# Binder Positions on an HxlR-Family Regulator: Predict, Then Check

The surface in play is a patch built mostly from target helices, with a few loop residues at its edge. It mixes exposed tryptophans, a proline, several arginines and two glutamates, so a binder meets both greasy and charged ground. The target is a DNA-binding transcriptional regulator of the HxlR family, and the binder is a small protein with two helices. Everything reported here, structures and binding effects alike, is computed; nothing has been measured.

Target sequence: MPTPEPTEVELAECPVDTALSVIAGRWKGTILWRLEARPMRTGELRRSIPAVSEQMLIRHLKELVADGLVARDAEPVVPPKVTYRITDYGRTLAPVLWQLCDWGRRHAERSAVGQPSTSRPVSAASSGATNDS

Starting binder, the first reference: SKSPKEKRAEELEFNMKMTQAEIEELSKSKSKKDKEAVEALKEIYAAEEKNYEKLMREIAEEQQ

In silico complex, binder last:
Amino acid sequence: MPTPEPTEVELAECPVDTALSVIAGRWKGTILWRLEARPMRTGELRRSIPAVSEQMLIRHLKELVADGLVARDAEPVVPPKVTYRITDYGRTLAPVLWQLCDWGRRHAERSAVGQPSTSRPVSAASSGATNDS
Amino acid sequence: SKSPKEKRAEELEFNMKMTQAEIEELSKSKSKKDKEAVEALKEIYAAEEKNYEKLMREIAEEQQ
């Protein structure tokens, strides 16, 4: 006699929910994508993401560092130079985000009447992965 | 099946296409902020291209 599946705590432990919580944040995917190209200081990152405020960028960088996806390097110069880079661990997440972005683009094209998919790429975390904010 | 470097090359190629598309979209704007973003993204594209060229040389060396 089958029993109904629990709908609460076990779903919260699903690895998909863990991944979604890590990438939650409007700009985290974009930041990782920029840092795949090369290490950058906050000014460089902010210029490449015109919609992000400096305050939000710093918050996301702190979260990405805390999760081990980005490293913060302080060079011993005067004044200290802080540079962010993607870690080897962060690089394992980048293909996942790449595939989510591609899936989202294709999904938008299924509803293509009046909405061409020429708009800027959407960070996989910001548009549909976290509907609980 | 594709090697890890070949998979990485495909990812870089996609990133370069997305960076180009982002540059094109932002170039429609005349705002100073968006013009600065276009210049920053061109520098990012150049870095992506350099990374891609390096990776393609490594793949070619492994095929010898």

Helix 1 of the binder lies along target Trp33, Arg34, Glu36, Arg91, Pro95 and Trp98. Helix 2 covers target Arg34, Ala37, Arg38, Met40, Arg47 and Ser48, and both helices reach target Pro50. In each question below, a mutant carries one or more replacements and is compared with the reference, the best design so far.

## T19F, K33I, D34N and I44Y

Is combining T19F, K33I, D34N and I44Y a good idea or a bad idea for binding?

Prediction: Bad idea; binding drops sharply, and the reference stays. In the reference, binder Thr19 rests on target Trp33, Lys33 packs on target Pro50 and hydrogen-bonds to its backbone, Asp34 just grazes that proline, and Ile44 covers target Arg34 and Met40. The mutant has no dependable modelled placement, so its new contacts can't be read. One likely factor is Ile33, whose side chain cannot form the hydrogen bond.

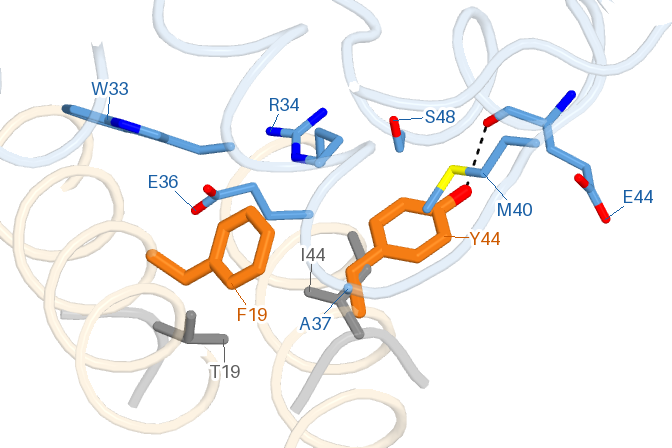
Binder replacements I44Y and T19F near target Trp33, Arg34, Glu36, Ala37, Met40, Glu44 and Ser48; old side chains are gray, new ones orange and target residues blue. Dashes in these pictures mark polar contacts in a single prediction; the description keeps to bonds found in a majority of the models.

## E22Y, I44K, E48A and N51I

Assuming a mutant with E22Y, I44K, E48A and N51I were built, would it beat the reference?

Prediction: Probably not; it would fall far short, so nothing is carried forward. Binder Glu22, on helix 1, forms a salt bridge with target Arg34. On helix 2, Ile44 packs on target Arg34 and Met40, Glu48 packs on target Ala37, and Asn51 hydrogen-bonds to that alanine's backbone. No trustworthy arrangement emerges for the mutant. A plausible contributor is Tyr22, which lacks the negative charge that pairs with the arginine.

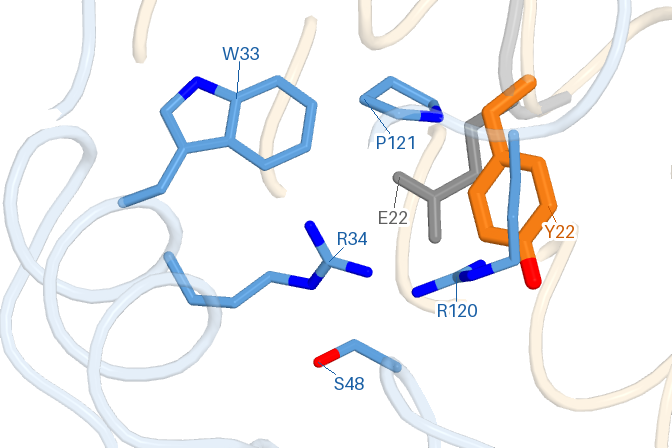
Binder replacement E22Y, laid onto the earlier design's pose, with target Trp33, Arg34, Ser48, Arg120 and Pro121.

## F14E, T19L, A37H and I44L

Do F14E, T19L, A37H and I44L together weaken binding?

Prediction: Yes, by a large margin; the reference is unchanged. Binder Phe14 packs on target Trp98, Thr19 on target Trp33, Ala37 on target Pro50, and Ile44 on target Arg34 and Met40. The model cannot place the mutant reliably. Glu14 probably hurts, since it puts a charge where an aromatic ring met a tryptophan, but four replacements arrive together and the blame can't be divided.

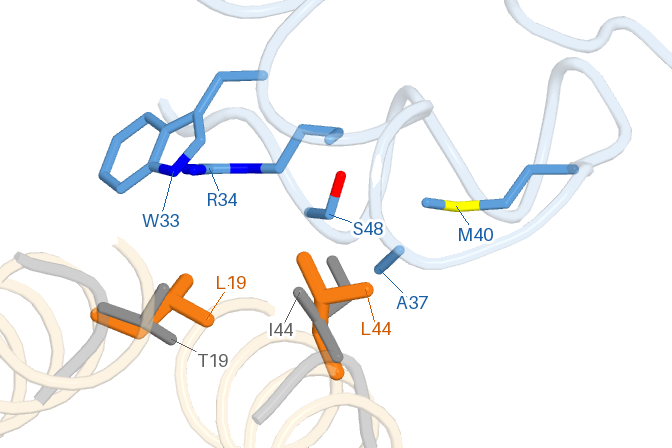
Binder replacements I44L and T19L with target Trp33, Arg34, Ala37, Met40 and Ser48.

## E11M, A21M and A40Q

What is the verdict on E11M, A21M and A40Q?

Prediction: Beneficial, a plain improvement; all three replacements enter the reference. Binder Glu11 packs on target Pro95 but sits near the like-charged target Glu36. Met11 instead packs on target Ala94, Pro95 and Trp98. Ala40 touches target Arg47 and Ser48; Gln40 adds target Glu44 and a hydrogen bond to Arg47. Residue 21 makes no steady contact either way, and binder Asn15 loses its hydrogen bond to target Glu36. The larger contacts at 11 and 40 may both help, but nothing here separates them.

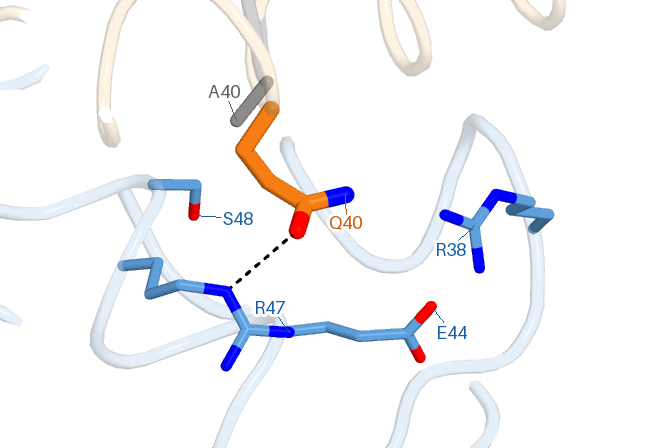
Binder replacement A40Q with target Arg38, Glu44, Arg47 and Ser48.

## L26I, K33W and Q40E

Are L26I, K33W and Q40E a good idea or a bad idea for binding?

Prediction: Bad idea; binding falls steeply, and the reference stands. Binder Leu26 and Lys33 both pack on target Pro50, with Lys33 also hydrogen-bonding to its backbone, while Gln40 packs on target Glu44, Arg47 and Ser48. The mutant's interface is too uncertain to read. Glu40 would bring a negative charge near target Glu44, a possible cost, though target Arg47 could offset it.

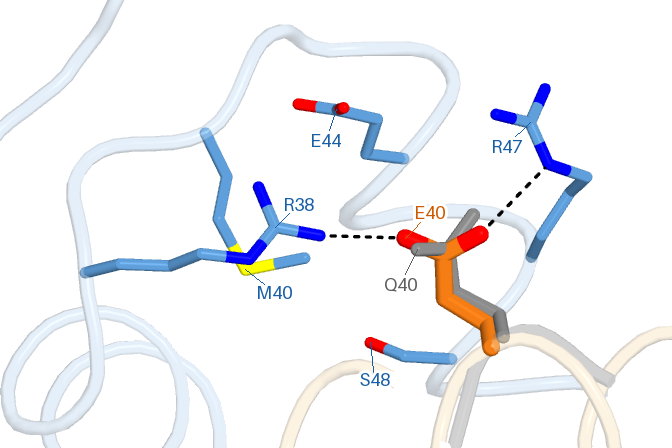
Binder replacement Q40E with target Arg38, Met40, Glu44, Arg47 and Ser48.

## M21V, K33V and Q40K

If M21V, K33V and Q40K were built into the reference, would the result bind better?

Prediction: Probably not; it would be far weaker, and the reference is kept. Binder Met21 has no steady target contact, so attention falls on helix 2, where Lys33 holds the backbone of target Pro50 and Gln40 hydrogen-bonds to target Arg47. The modelled complex does not settle. Lys40 would place a positive charge near Arg47, a likely though unproven problem.

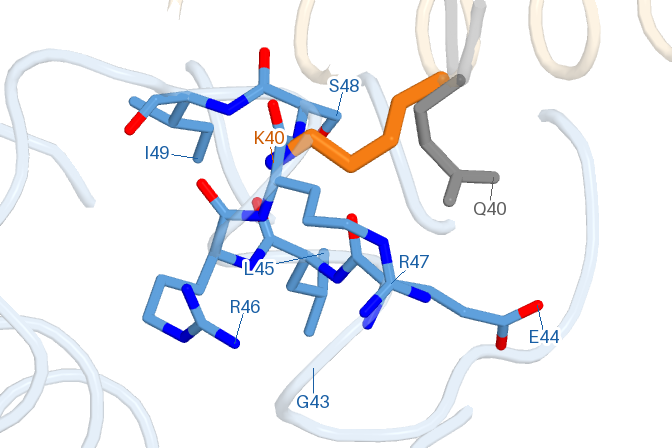
Binder replacement Q40K, laid onto the earlier design's pose, with target Gly43, Glu44, Leu45, Arg46, Arg47, Ser48 and Ile49.

## R8Q, F14Y and Q40W

Does the trio R8Q, F14Y and Q40W weaken binding?

Prediction: Yes, it does, and severely; the reference remains. Binder Arg8 lies close to the like-charged target Arg91, Phe14 packs on target Trp98, and Gln40 packs on target Glu44, Arg47 and Ser48 while hydrogen-bonding to Arg47. With no reliable view of the mutant's interface, the contacts don't explain the fall.

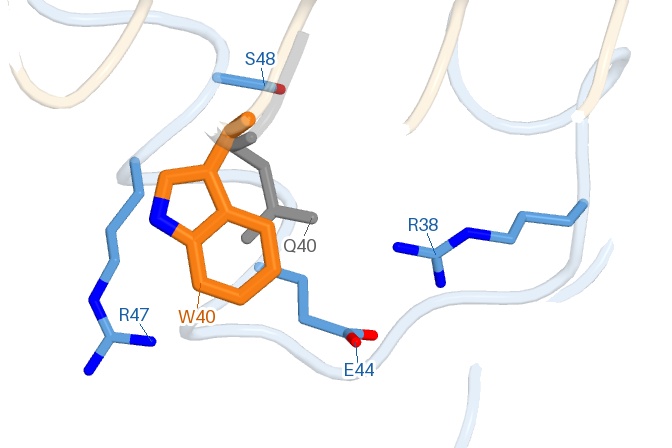
Binder replacement Q40W with target Arg38, Glu44, Arg47 and Ser48.

## L26F, D34E and E48D

What is the verdict on L26F, D34E and E48D?

Prediction: Detrimental, strongly so; the reference holds. Yet the modelled contacts look respectable. Binder Phe26 still packs on target Pro50, Glu34 now packs there where Asp34 only grazed it, and Asp48 sits more firmly on target Ala37 than Glu48 did. Elsewhere, Gln40 loses its hydrogen bond to target Arg47. These contacts don't account for so large a drop.

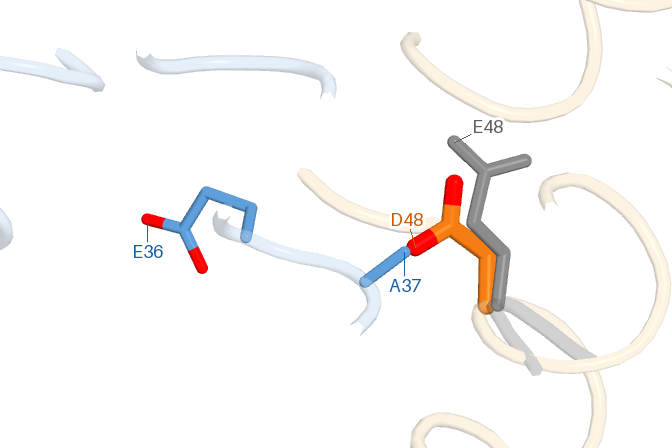
Binder replacement E48D with target Glu36 and Ala37.

## N15Y, E22Y and L41G

Would N15Y, E22Y and L41G be a good idea or a bad idea for binding?

Prediction: Bad idea; binding is much weaker, and the reference stays put. Binder Asn15 lightly touches target Trp33 and Glu36, Glu22 forms the salt bridge with target Arg34, and Leu41 packs on that same arginine from helix 2. The mutant has no well-defined placement. The likeliest loss is around Arg34: Tyr22 has no charge to pair with it, and Gly41 has no side chain to cover it.

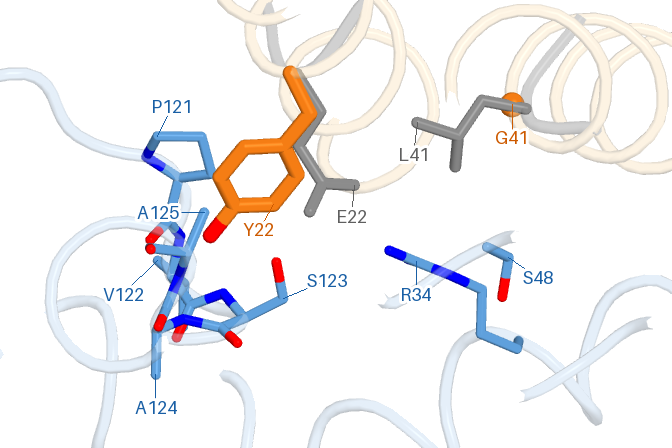
Binder replacements E22Y and L41G, laid onto the earlier design's pose, with target Arg34, Ser48, Pro121, Val122, Ser123, Ala124 and Ala125.

## E25A, E43D, E48T and Q63N

Assuming E25A, E43D, E48T and Q63N were made together, would the mutant beat the reference?

Prediction: Most likely, yes; it is plainly better, and all four replacements are carried forward. Binder Asp43 keeps the salt bridge that Glu43 made with target Arg38, as its charge allows. Thr48 touches target Ala37 as lightly as Glu48 did, and residues 25 and 63 make no steady contact before or after. Unchanged Ile44 gains packing on target Arg34. That gain is small, and the contacts don't show which replacement matters.

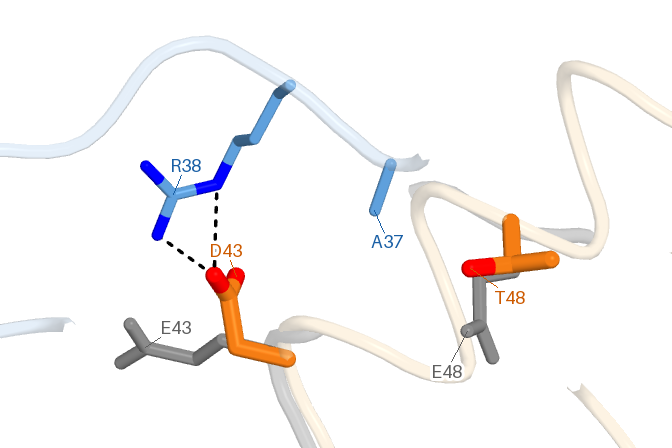
Binder replacements E43D and E48T with target Ala37 and Arg38.

## R8K, L12I and D43L

Do R8K, L12I and D43L weaken binding?

Prediction: Yes, heavily; the reference is retained. Binder Arg8 now forms a salt bridge with target Glu36, despite lying near target Arg91. Lys8 loses the bridge and keeps the like-charged neighbor. Leu12's faint touch on target Glu36 disappears with Ile12, and Leu43 loses the salt bridge to target Arg38. Met11 also leaves Glu36, and Gln40 its hydrogen bond to Arg47. Losing two charge pairs at once is a reasonable explanation.

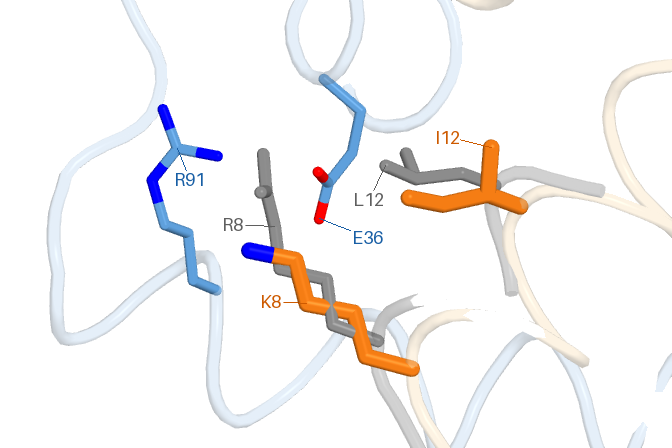
Binder replacements R8K and L12I with target Glu36 and Arg91.

## F14Y, L26Q and Q40G

What is the verdict on F14Y, L26Q and Q40G?

Prediction: Detrimental, by a wide margin; the reference does not change. Binder Phe14 packs on target Trp33, Trp98 and Cys101, and Tyr14 gives up Trp33. Gln26 only brushes target Pro50, where Leu26 packed. Gly40 loses every steady contact with target Glu44, Arg47 and Ser48, and binder Leu41 comes away from target Arg34. The missing side chain at 40 probably contributes, alongside the other losses.

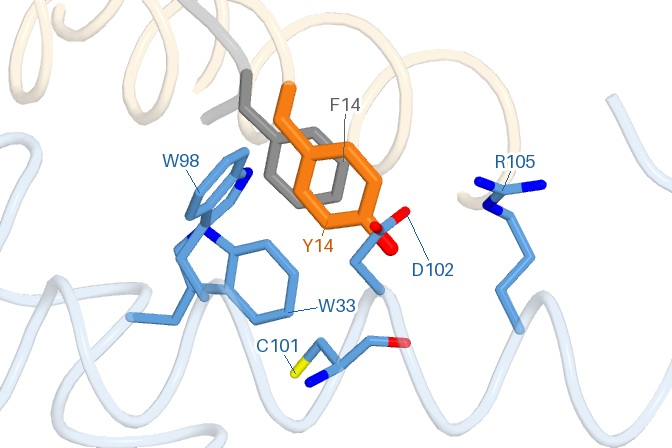
Binder replacement F14Y with target Trp33, Trp98, Cys101, Asp102 and Arg105.

## D34N, E36Q and A37L

Are D34N, E36Q and A37L a good or a bad idea for binding?

Prediction: Bad idea; binding drops far below the reference, which stays. Binder Asp34 and Glu36 only graze target Pro50 and Arg47 respectively, whereas Ala37 packs on Pro50. The mutant cannot be placed with confidence. Leu37 is bulkier than alanine, so crowding against the proline is a fair guess.

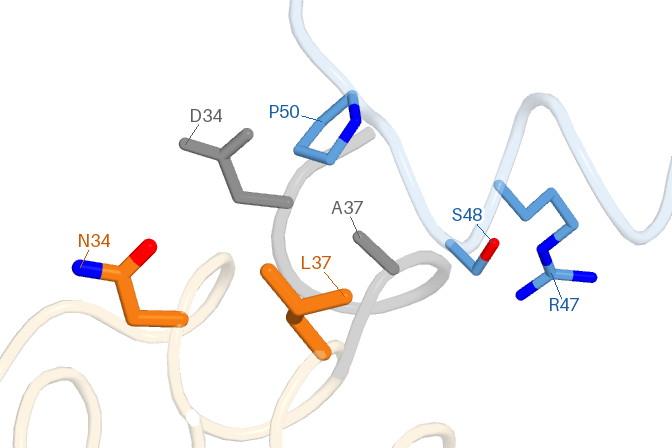
Binder replacements A37L and D34N with target Arg47, Ser48 and Pro50.

## E10M, N15L and L41V

If E10M, N15L and L41V were introduced, would the mutant outdo the reference?

Prediction: Probably not; it would fall well short, leaving the reference in place. Binder Met10 makes a lighter touch on target Trp98 than Glu10 did. Leu15 keeps target Trp33 and adds Glu36, but Val41 shifts from target Arg34 to Ser48. Binder Met18 also leaves Trp33, Leu26 leaves target Pro50, and Gln40 loses its hydrogen bond to Arg47. Valine's smaller side chain may be why Arg34 is left uncovered.

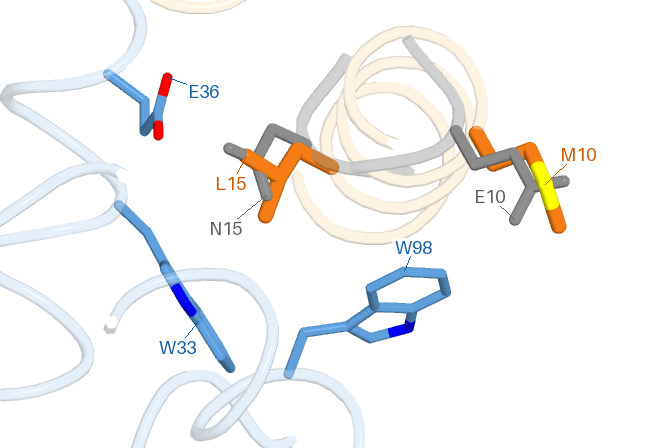
Binder replacements N15L and E10M with target Trp33, Glu36 and Trp98.

## K7E, F14M and D34N

Does the combination of K7E, F14M and D34N weaken binding?

Prediction: No, it strengthens it, plainly; all three replacements join the reference. Binder Met14 keeps target Trp33 and Trp98, though it gives up Cys101. Asn34 touches target Pro50 as faintly as Asp34 did, and residue 7 makes no steady contact. Binder Asn15 gains a hydrogen bond to the backbone of target Trp33, while Met11 loses target Pro95. Methionine is nonpolar and suits the tryptophans, but credit for the gain remains shared.

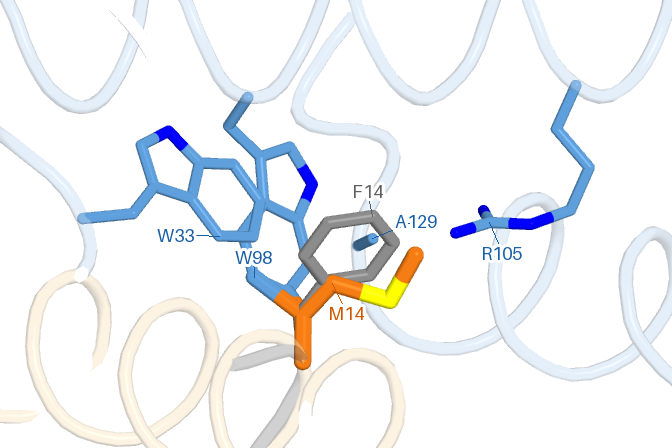
Binder replacement F14M, with the old binder laid onto the new pose, beside target Trp33, Trp98, Arg105 and Ala129.

## E10I, M14I and Q40W

What is the verdict on E10I, M14I and Q40W?

Prediction: Detrimental, a clear step down; the reference is kept. Binder Ile10 loses Glu10's light touch on target Trp98. Ile14 holds Trp98 but drops target Trp33, and Trp40 still packs on target Glu44, Arg47 and Ser48 without the hydrogen bond. Met11 trades target Glu36 and Ala94 for Pro95, Leu12 gains Glu36, and Met18 gains Trp98. Isoleucine's shorter reach at 14 may explain part of the decline.

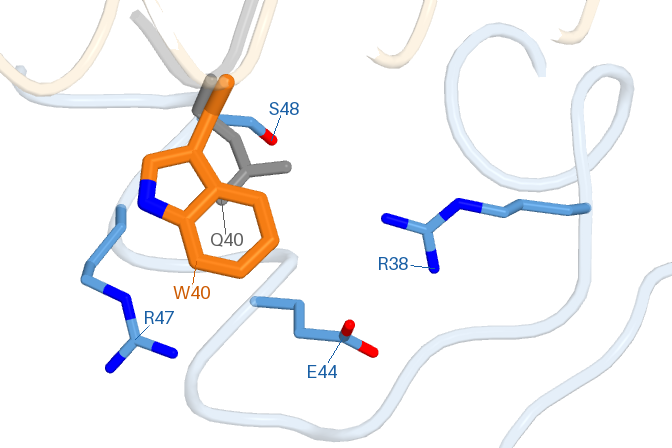
Binder replacement Q40W with target Arg38, Glu44, Arg47 and Ser48.

## K17E, E22K and N51D

Would K17E, E22K and N51D be a good idea or a bad idea for binding?

Prediction: Bad idea; binding collapses relative to the reference, which stands. Binder Lys17 makes no steady contact, Glu22 forms the salt bridge with target Arg34, and Asn51 hydrogen-bonds to the backbone of target Ala37. The mutant's position on the target is unresolved. Lys22 would set positive charge against Arg34, a likely source of trouble.

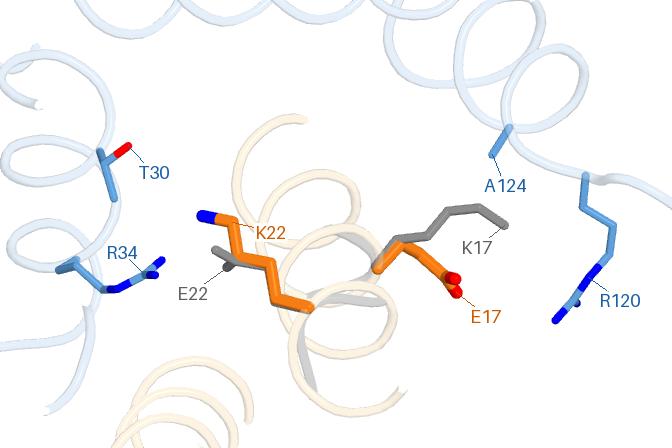
Binder replacements K17E and E22K, laid onto the earlier design's pose, with target Thr30, Arg34, Arg120 and Ala124.

## M11F, M18S, S31D and Q40I

Assuming M11F, M18S, S31D and Q40I were built, would they beat the reference?

Prediction: Probably not; they'd be about even, so the reference stays. Binder Phe11 adds target Trp33 and Pro95 to Met11's contacts with Glu36, Ala94 and Trp98. Ser18 keeps Trp33 but loses Cys101. Ile40 retains Gln40's packing without its hydrogen bond, and residue 31 has no steady contact. Binder Ala37 gains target Ser48 and Ile44 gains target Ala37, while Leu26 loses Pro50 and Asp43 its salt bridge with Arg38. Gains and losses may roughly cancel.

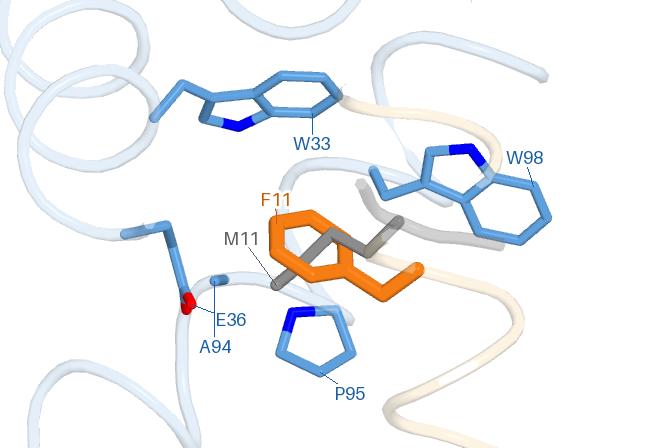
Binder replacement M11F with target Trp33, Glu36, Ala94, Pro95 and Trp98.

## M18W, K33R and A47V

Do M18W, K33R and A47V weaken binding?

Prediction: Yes, clearly, though not drastically; the reference survives. Binder Trp18 keeps target Cys101 but exchanges Trp33 for Trp98. Arg33 packs on target Pro50 more firmly than Lys33 did, yet lies near the like-charged target Arg46. Val47 keeps Ala47's contacts with target Ala37 and Arg38. Met11 swaps Glu36 for Pro95, and Gln40 loses its hydrogen bond. Repulsion at Arg46 is one possible cost among several changes.

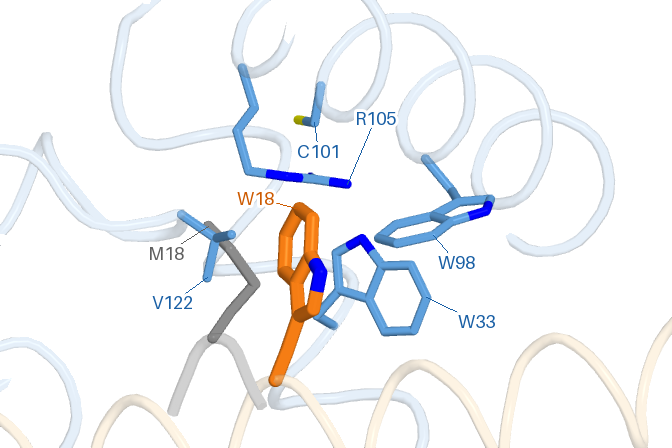
Binder replacement M18W with target Trp33, Trp98, Cys101, Arg105 and Val122.

## The best design

The best prediction belongs to the mutant that introduced K7E, F14M and D34N, on top of the seven replacements already carried forward. It is predicted to bind far better than the starting binder, with a confidently modelled interface.

Final binder sequence: SKSPKEERAEMLEMNMKMTQMEIEALSKSKSKKNKEAVEQLKDIYAATEKNYEKLMREIAEENQ

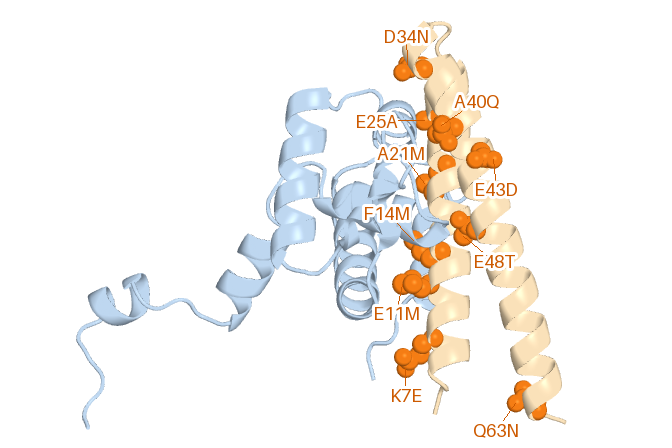
The whole final complex, with the target pale blue, the binder pale orange, and side chains that differ from the start shown as orange spheres.

## What this target wants from a binder

The predictions favor a nonpolar strip on helix 1 facing target Trp33, Ala94 and Trp98. Methionine serves at binder positions 11 and 14, and phenylalanine at 11 appears tolerable. At 14, mutants with glutamate, tyrosine or isoleucine all fall behind, always in company with other replacements. Position 18 touches Trp33 and Cys101; methionine fits there, serine sits in an even mutant, and tryptophan in a weaker one.

Charge should match its partner. Glu22 opposite target Arg34 is the steadiest lesson: every mutant with tyrosine or lysine there does far worse. Arg8 facing target Glu36 and an acidic residue at 43 facing target Arg38 also look worth keeping, although the even mutant loses the second bridge without a net penalty.

On helix 2, Gln40 suits the mixed ground of target Glu44, Arg47 and Ser48. Glutamate, lysine, glycine and tryptophan appear only in weaker mutants, while isoleucine appears in the even one, so the hydrogen bond may not be essential. Leu41 over Arg34, small Ala37 against Pro50, and Asn51 at the backbone of target Ala37 are best left alone, as are Leu26 and Lys33 near Pro50.

What to avoid, on these predictions, is charge against the tryptophans, positive charge against Arg34, and bulk at position 37. Most replacements were tried in groups, so each of these preferences is a lead to test singly, not a settled rule.